Student: The target is the acyl-CoA N-acyltransferase from Akkermansia glycaniphila, possibly just one domain of it.
Target sequence: MPMDVCCEIRSVEEGKLRFLPLLLLADPCERMVSRYLDAGEVFVMECGGEAVCVAVVVRGEDGECELKNLAVAEPWQGRGCGSRMVRFLLDRFAPVAKAMLVGTADSGVPFYERFGFEYAFRVPGFFTENYPEPVVEEDGRLCVDMLYCRKVFGSGVPVV
Starting binder, an 86-residue minibinder: MLTEIDYNYLLQKIAYRSGGDRRKVLERFSSLSEEERRRFVEGMERAHGAYDEDLKAEFIEALRSGDYRRAADVVLEMYEAQREKR

Structure prediction before any mutation:
């Protein structure tokens, strides 16, 4: 189904838990997801009434926000849904935050760099210390460190 | 759950946000409550294999003694070593 037809992104005001199966694709531990889901702003992309992409953003106390989860349903992967969601989130949060952070495994850094995120810092051992079972990437590599990338938004720049 | 903090994350973020300025890190550590300082020490004691063990021990000692200038120096060394792994 073409990405540009009947796909809309909306905020989820109630019933965030119904998206848990999608959220677990990106963050495969329900306990870790539960740490941010309640406080998070949840966004869903729907195509023909079907949820194809979900994201969660949390606002921090320092005027920055963090993209905590970005997941694309398996049949829809590789079709630009994740990119469209990221662009939507950047537009939505640019007027209300100083920057957006995203933590990712090593292989995810190039994806976010396409949107102007830059590698900022590393949290050593994040996946091995905080998850009850090994977390692996699709190529079988063990996730060990969390790499944080950061995109700075223009201060005082009007959004029309 | 909301009271649980990944102190490893916080420590790296503090160092990153400082831009390498030891005075900014010192000020941040000087603002720690007794409870926060204790939780930092406990978190670092549990962080096996993540950092050089001599640096980790030095950071823990500095925090316990309230030597925040030394704590700031050590955390910036730890941060730079981790950043360079990439």
């Amino acid at each position: 189904m073409p990405m540009d037809v009947c796909c809309e992104i909306r905020s989820v005001e109630e019933g965030k838990l119904r998206f848990l199966p999608l959220l677990l694709l990106a963050d495969p531990c329900e306990r870790m997801v539960s740490r941010y889901l309640d406080a998070g702003e949840v966004f869903v992309m729907e195509c023909g009434g079907e949820a194809v992409c979900v994201a969660v953003v949390v606002r921090g106390e320092d005027g920055e926000c963090e993209l905590k989860n970005l997941a694309v349903a398996e049949p829809w992967q590789g079709r630009g849904c994740g990119s469209r969601m990221v662009r939507f989130l950047l537009d939505r949060f640019a007027p209300v935050a100083k920057a957006m952070l995203v933590g990712t495994a090593d292989s995810g850094v190039p994806f976010y760099e396409r949107f102007g995120f830059e590698y900022a810092f590393r949290v050593p051992g994040f996946f091995t210390e905080n998850y009850p079972e090994p977390v692996v990437e699709e190529d079988g590599r063990l996730c060990v460190d969390m790499l944080y990338c950061r995109k700075v938004f223009g201060s005082g720049v009007p959004v029309v | 759950m909301l009271t649980e903090i990944d102190y490893n994350y916080l420590l790296q973020k503090i160092a990153y946000r400082s831009g390498g300025d030891r005075r900014k890190v010192l000020e941040r550590f000087s603002s720690l409550s007794e409870e926060e300082r204790r939780r930092f020490v406990e978190g670092m004691e549990r962080a096996h294999g993540a950092y050089d063990e001599d640096l980790k021990a030095e950071f823990i000692e500095a925090l316990r003694s309230g030597d925040y200038r030394r704590a700031a120096d050590v955390v910036l060394e730890m941060y730079e070593a981790q950043r360079e792994k990439r």
Structures and binding effects here are all computed; none has been measured. The first mutant is I5F+Y9I+Y16L. In the starting design, Ile5, in a loop, has no lasting contact with the target. Tyr9 and Tyr16, both in helix 1, do: Tyr9 lies on target residues Phe121, Val123 and Tyr148, and Tyr16 on Ala120, Phe121 and Arg150. Does I5F+Y9I+Y16L strengthen or weaken the complex with the target?

Tutor: It strengthens it, by a large predicted margin, so this mutant becomes the parent. Phe5 now packs against the target's Val123, Gly125, Phe126, Glu129 and Asn130. Ile9 keeps Val123 and Tyr148 and swaps Phe121 for Phe126, while Leu16 holds the same three residues as Tyr16 did. The binder's Lys13 also trades a salt bridge with the target's Asp62 for one with Glu66. More apolar contact probably helps, but the three mutations came together, so none can claim the gain.

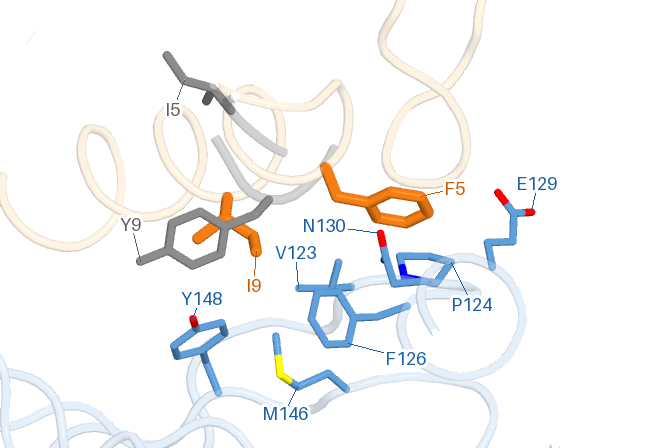
Close-up of I5F and Y9I, with the old side chains in gray, the new ones in orange and target residues, among them Val123, Phe126 and Tyr148, in blue. Each close-up shows one of several predicted models, with close polar atoms joined by dashes; the text follows the consensus of the predictions, so the two can differ.

Student: Next is Q82Y, in helix 5. Gln82 uses its backbone to hydrogen-bond the target's Tyr119. Tell me if Q82Y compromises binding.

Tutor: Yes, binding is predicted to be compromised, so the parent stays. Tyr82 keeps that backbone hydrogen bond, as a side-chain swap easily can. What disappears is a salt bridge between the binder's Arg86 and the target's Glu113, and losing that pairing of opposite charges may be part of the cost.

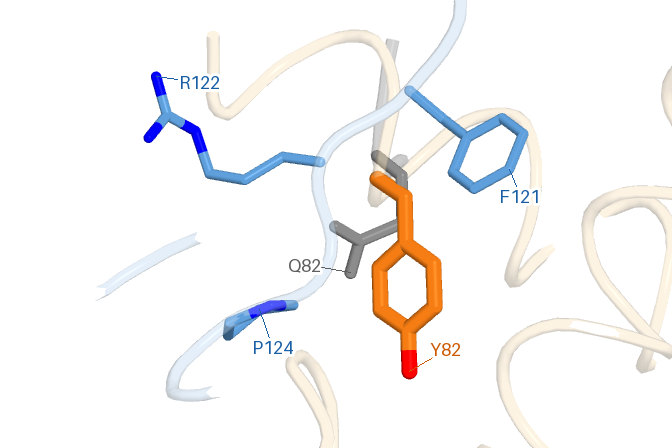
Close-up of Q82Y beside target residues Phe121, Arg122 and Pro124.

Student: One residue along is R83W. Arg83 only grazes the target's Tyr119 and Ala120. Kindly let me know what you would expect R83W to do to the strength of binding, if anything.

Tutor: Weaken it, and by a lot, according to the prediction; the parent is kept. Trp83 does pack on the target's Tyr119, and the binder's Tyr79 gains a hydrogen bond to the backbone of Ala120. The binder's Arg17 moves its salt bridge from the target's Glu61 to Glu64. Nothing in these contacts explains so large a loss.

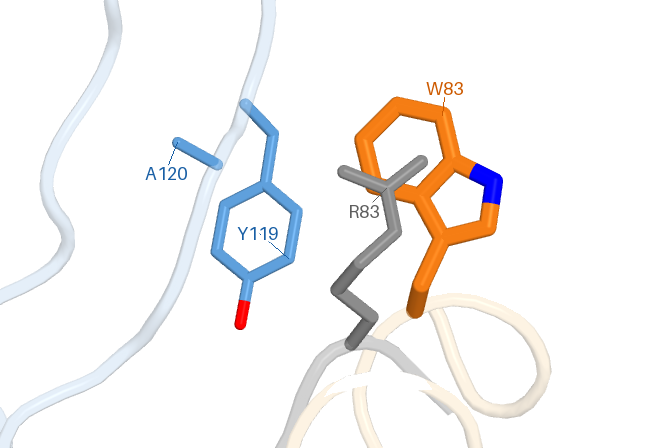
Close-up of R83W with target residues Tyr119 and Ala120.

Student: Back to the loop, with F5H. Phe5 packs against the target's Val123, Gly125, Phe126, Glu129 and Asn130. In which direction does F5H push binding?

Tutor: Downward, the model predicts, and the parent doesn't change. His5 still packs on the target's Val123, Phe126 and Glu129, and it adds hydrogen bonds to Glu129, Asn130 and the backbone of Pro124. Histidine is smaller and more polar than phenylalanine, so the new hydrogen bonds probably don't repay the lost apolar contact.

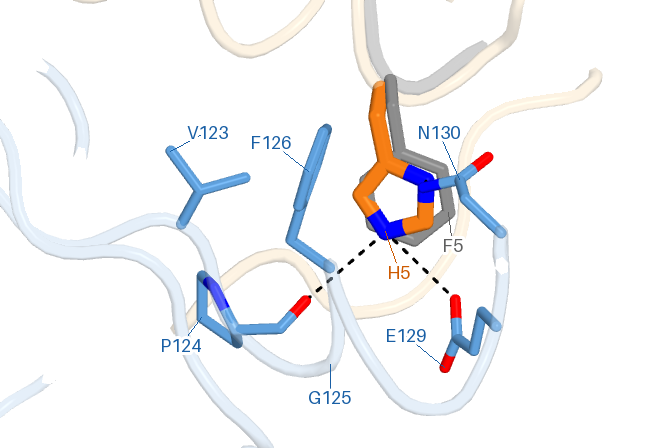
Close-up of F5H, with target residues including Val123, Phe126, Glu129 and Asn130.

Student: Now a triple, I9T+Y79D+R86K. Ile9 packs on the target's Val123, Phe126 and Tyr148, and Tyr79 on Phe121. Arg86 forms a salt bridge with the target's Glu113 and lies against Tyr119. Does the binder bind the target better with I9T+Y79D+R86K?

Tutor: No, far worse by prediction, and the parent stands. The model can't place this mutant reliably, so there are no new contacts to read. Thr9 and Asp79 both put polar groups where apolar or aromatic ones were packing, which is a plausible handicap. R86K at least preserves the positive charge. The blame can't be divided among the three.

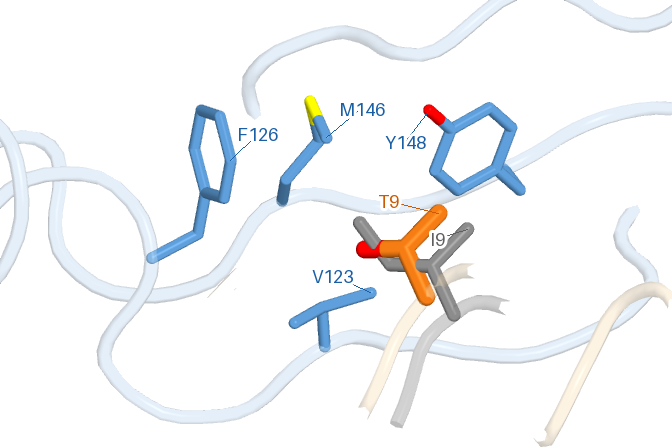
Close-up of I9T with target residues Val123, Phe126, Met146 and Tyr148.

Student: Another triple is L16E+R28E+Y79G. Leu16 packs on the target's Ala120, Phe121 and Arg150, Arg28 in helix 2 pairs with Glu61, and Tyr79 sits on Phe121. Is L16E+R28E+Y79G something I'd regret ordering, binding-wise?

Tutor: Probably; predicted binding gets much worse, and the parent is unchanged. Again the predicted pose is too uncertain to give contacts. One likely problem is that Glu28 would face the target's Glu61, setting negative against negative where there was a salt bridge. The other two mutations remove packing side chains, and their shares can't be separated.

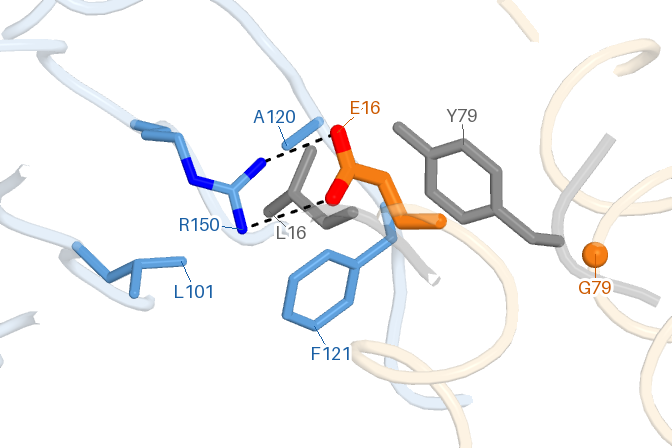
Close-up of L16E and Y79G with target residues Leu101, Ala120, Phe121 and Arg150.

Student: I9V is a single mutation. Ile9 still packs on the target's Val123, Phe126 and Tyr148. Does I9V strengthen or weaken the complex with the target?

Tutor: It strengthens it, the prediction says, and I9V becomes the new parent. Val9 touches the same three target residues. Around it, the binder's Phe5 picks up the target's Met32 and Arg35 and leaves Gly125 and Glu129, while the binder's Asp6 gives up a salt bridge with Arg35. Valine is a little smaller but just as apolar, so it may simply let this region settle better; the contacts don't prove it.

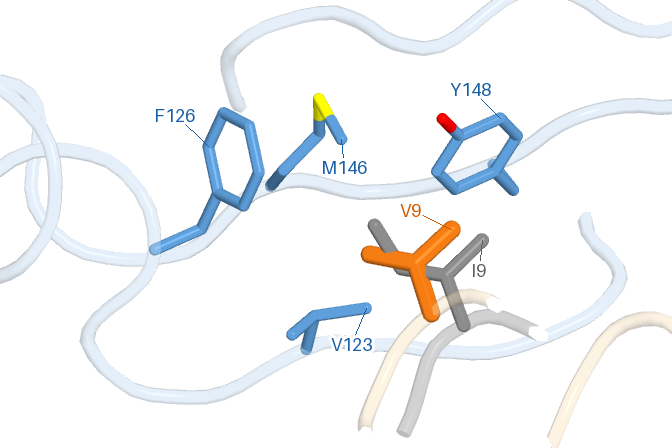
Close-up of I9V with target residues Val123, Phe126, Met146 and Tyr148.

Student: S18A is also in helix 1, where Ser18 has no lasting contact with the target. Tell me if S18A compromises binding.

Tutor: No, binding is predicted to be intact, about level with the parent, which is retained. Ala18 doesn't engage the target either, which probably explains the flat result. A few contacts shift elsewhere: the binder's Leu16 leaves the target's Leu101, Tyr79 leaves Phe121, and Gln82 reaches Pro124.

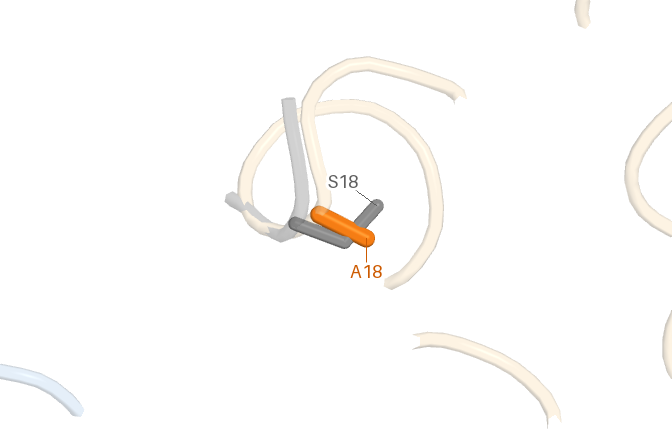
Close-up of S18A, where no target residue is near enough to be drawn.

Student: Then R17N+Y51V+R86I. Arg17 lies against the target's Glu64. Tyr51, in a loop, packs on the target's Pro124 and hydrogen-bonds the backbone of Arg122. Arg86 has its salt bridge with Glu113 and its contact with Tyr119. Kindly let me know what you would expect R17N+Y51V+R86I to do to the strength of binding, if anything.

Tutor: Weaken it, on the model's prediction, so the parent remains. Asn17 hydrogen-bonds the target's Glu64 and Arg150, Val51 has no lasting contact, and Ile86 packs on Arg122. The whole pose shifts as well. Two positive charges vanish beside an acidic patch of the target, which probably hurts, though the three mutations can't be told apart.

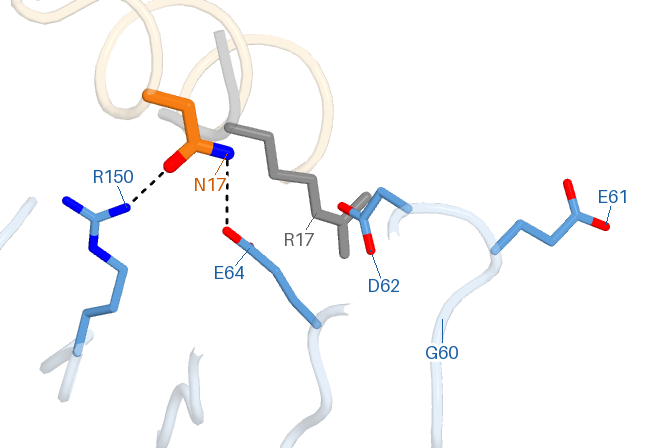
Close-up of R17N with target residues Gly60, Glu61, Asp62, Glu64 and Arg150.

Student: Position 5 again, with F5R. In this parent, Phe5 packs on the target's Met32, Arg35 and Asn130. In which direction does F5R push binding?

Tutor: Steeply downward in the prediction; the parent holds. Arg5 still lies against the target's Arg35, but it no longer packs on Met32 or Asn130. Two positive charges now sit close together, and an apolar ring is gone, so repulsion and lost packing both look like likely causes.

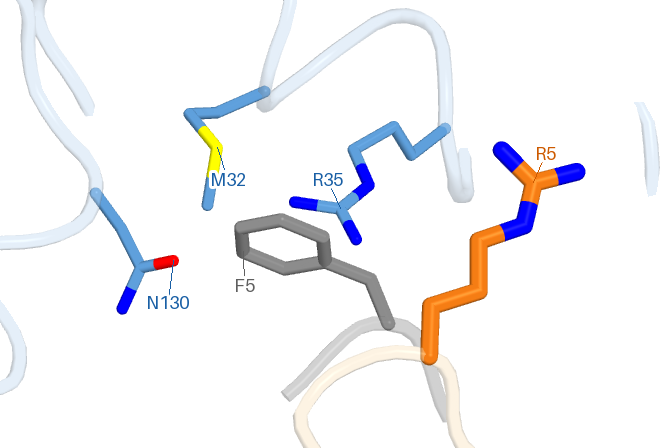
Close-up of F5R with target residues Met32, Arg35 and Asn130.

Student: R17S tests Arg17 alone, which packs on the target's Glu64. Does the binder bind the target better with R17S?

Tutor: No, much worse, as predicted, and the parent carries on. Ser17 still touches the target's Glu64, but serine is short and uncharged, so the likely loss is a positive charge near the target's acids. Further off, the binder's Asp6 loses its hydrogen bond to the target's Asn130, and both Asp6 and Val9 come away from Phe126.

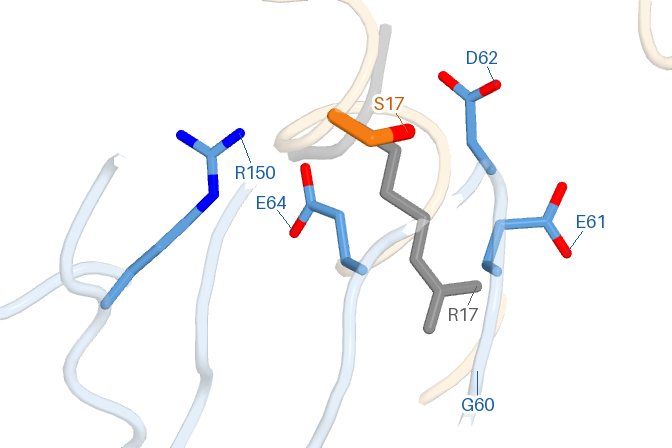
Close-up of R17S with target residues Gly60, Glu61, Asp62, Glu64 and Arg150.

Student: Next, N8L+H48R+A50G. Asn8 scarcely meets the target's Val123. In a loop, His48 packs on the target's Glu129 and Ala50 on Pro124. Is N8L+H48R+A50G something I'd regret ordering, binding-wise?

Tutor: Probably; binding is predicted to get far worse, and the parent is kept. Leu8 finds no lasting contact, Arg48 only skims the target's Glu129 despite its opposite charge, and Gly50 forms a backbone-to-backbone hydrogen bond with Pro124. The binder's Asp6 also loses the target's Phe126 and Asn130. Which mutation does the damage is unclear.

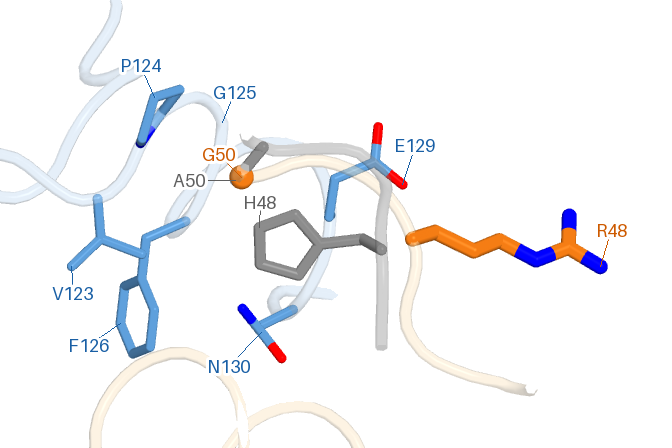
Close-up of H48R and A50G, with target residues including Val123, Pro124, Phe126 and Glu129.

Student: E4M+K13R+R86L comes next. Glu4 sits near the target's Glu66, like charge by like charge. Lys13 forms a salt bridge with that same Glu66 and packs on the target's Leu101, Phe121 and Tyr148. Arg86 is still paired with Glu113 and resting on Tyr119. Does E4M+K13R+R86L strengthen or weaken the complex with the target?

Tutor: It weakens it severely, in the prediction, and the parent stays put. No trustworthy pose comes out, so the new contacts are unknown. Leu86 cannot form a salt bridge with the target's Glu113, which may be one cost. E4M removes an apparent repulsion and K13R keeps its charge, yet the set as a whole fares badly.

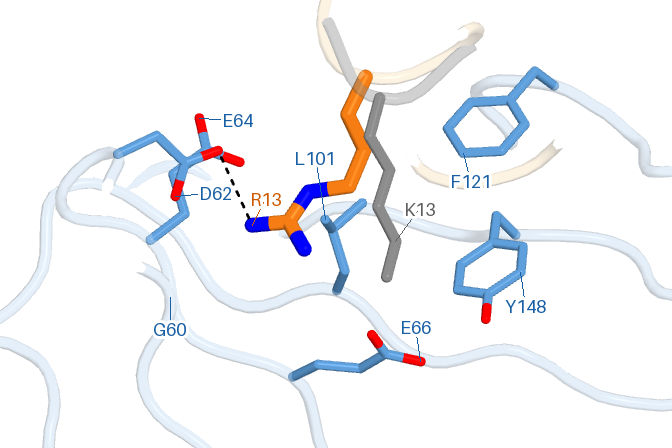
Close-up of K13R with target residues including Glu64, Glu66, Leu101, Phe121 and Tyr148.

Student: R28K+H48S+A50G returns to the loop. Arg28 has its salt bridge with the target's Glu61, His48 packs on Glu129, and Ala50 on Pro124. Tell me if R28K+H48S+A50G compromises binding.

Tutor: Yes, binding is badly compromised, the model predicts, so the parent survives. Lys28 keeps the salt bridge. Ser48 stays on the target's Glu129 and hydrogen-bonds the backbone of Pro124, but Gly50 hardly meets Pro124. Glycine has no side chain to pack there, a possible cause. The binder's Tyr51 also loses its hydrogen bond to the backbone of the target's Arg122.

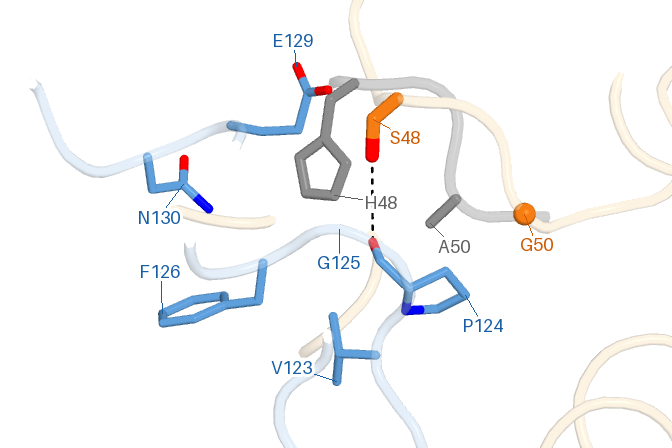
Close-up of H48S and A50G, with target residues including Val123, Pro124, Phe126 and Glu129.

Student: Q82K revisits helix 5. Gln82 hydrogen-bonds the target's Tyr119 through its backbone and packs on Phe121. Kindly let me know what you would expect Q82K to do to the strength of binding, if anything.

Tutor: Weaken it greatly, by prediction; the parent is unaffected. There is no dependable pose to show what Lys82 does. A charged side chain where glutamine packs on the target's Phe121 is a plausible handicap, but uncharged Tyr82 was also predicted to be worse, so charge can't be the only issue at this position.

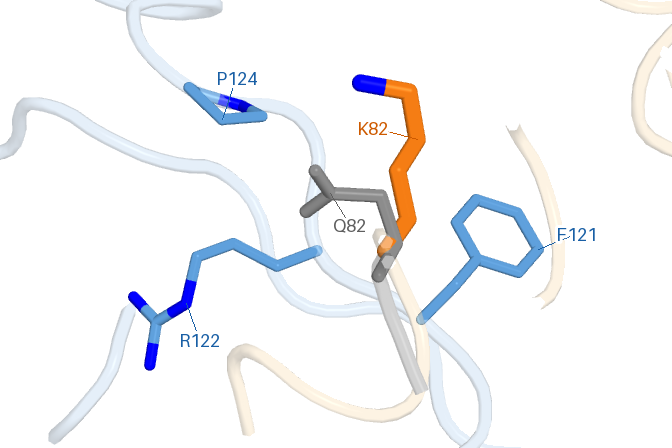
Close-up of Q82K, laid onto the earlier design's pose, with target residues Phe121, Arg122 and Pro124.

Student: And R28K by itself, with Arg28 in its salt bridge with the target's Glu61. In which direction does R28K push binding?

Tutor: Nowhere; predicted binding stays about where it is, and the parent is retained. Lys28 forms the same salt bridge, and either positive side chain seems to serve. That makes R28K an unlikely culprit in the triple with H48S and A50G.

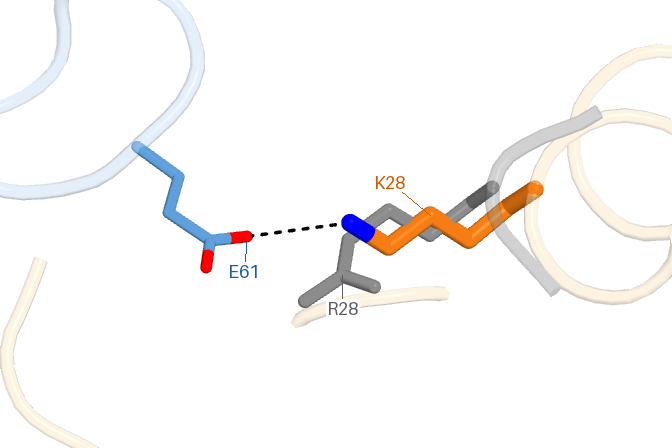
Close-up of R28K with target residue Glu61.

Student: Which design ends up best, then?

Tutor: The I9V mutant, which differs from the starting design by I5F+Y9V+Y16L and is predicted to bind far better than it.
Final sequence: MLTEFDYNVLLQKIALRSGGDRRKVLERFSSLSEEERRRFVEGMERAHGAYDEDLKAEFIEALRSGDYRRAADVVLEMYEAQREKR

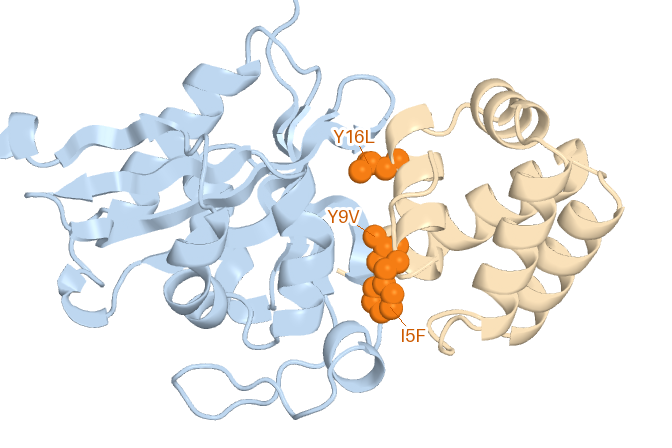
The whole final complex, with the target in pale blue, the binder in pale orange and the side chains that differ from the start as orange spheres.

Student: So what does this target want from a binder?

Tutor: The predictions favor an apolar stretch flanked by positive charge. At position 5 they favor phenylalanine, near the target's Met32, Arg35 and Asn130; histidine is worse, and arginine, facing Arg35, far worse. Position 9 suits a compact apolar side chain, valine ahead of isoleucine, against Val123, Phe126 and Tyr148. Leu16 fits the apolar theme on Ala120 and Phe121, but it was only ever changed alongside other residues.

The target's acids call for positive partners. Arg17 looks important, since serine alone costs a lot. Position 28 accepts arginine or lysine opposite Glu61. Lys13 and Arg86 pair with Glu66 and Glu113, and keeping them is sensible, though they were tested only in groups. The same doubt covers Tyr51, Tyr79, His48 and Ala50.

In helix 5, the predictions favor leaving Gln82 and Arg83 alone, even though the contacts don't fully say why. Position 18 looks free to vary, at least to alanine. What to avoid is positive charge beside the target's Arg35, negative charge beside its glutamates, and the loss of Arg17.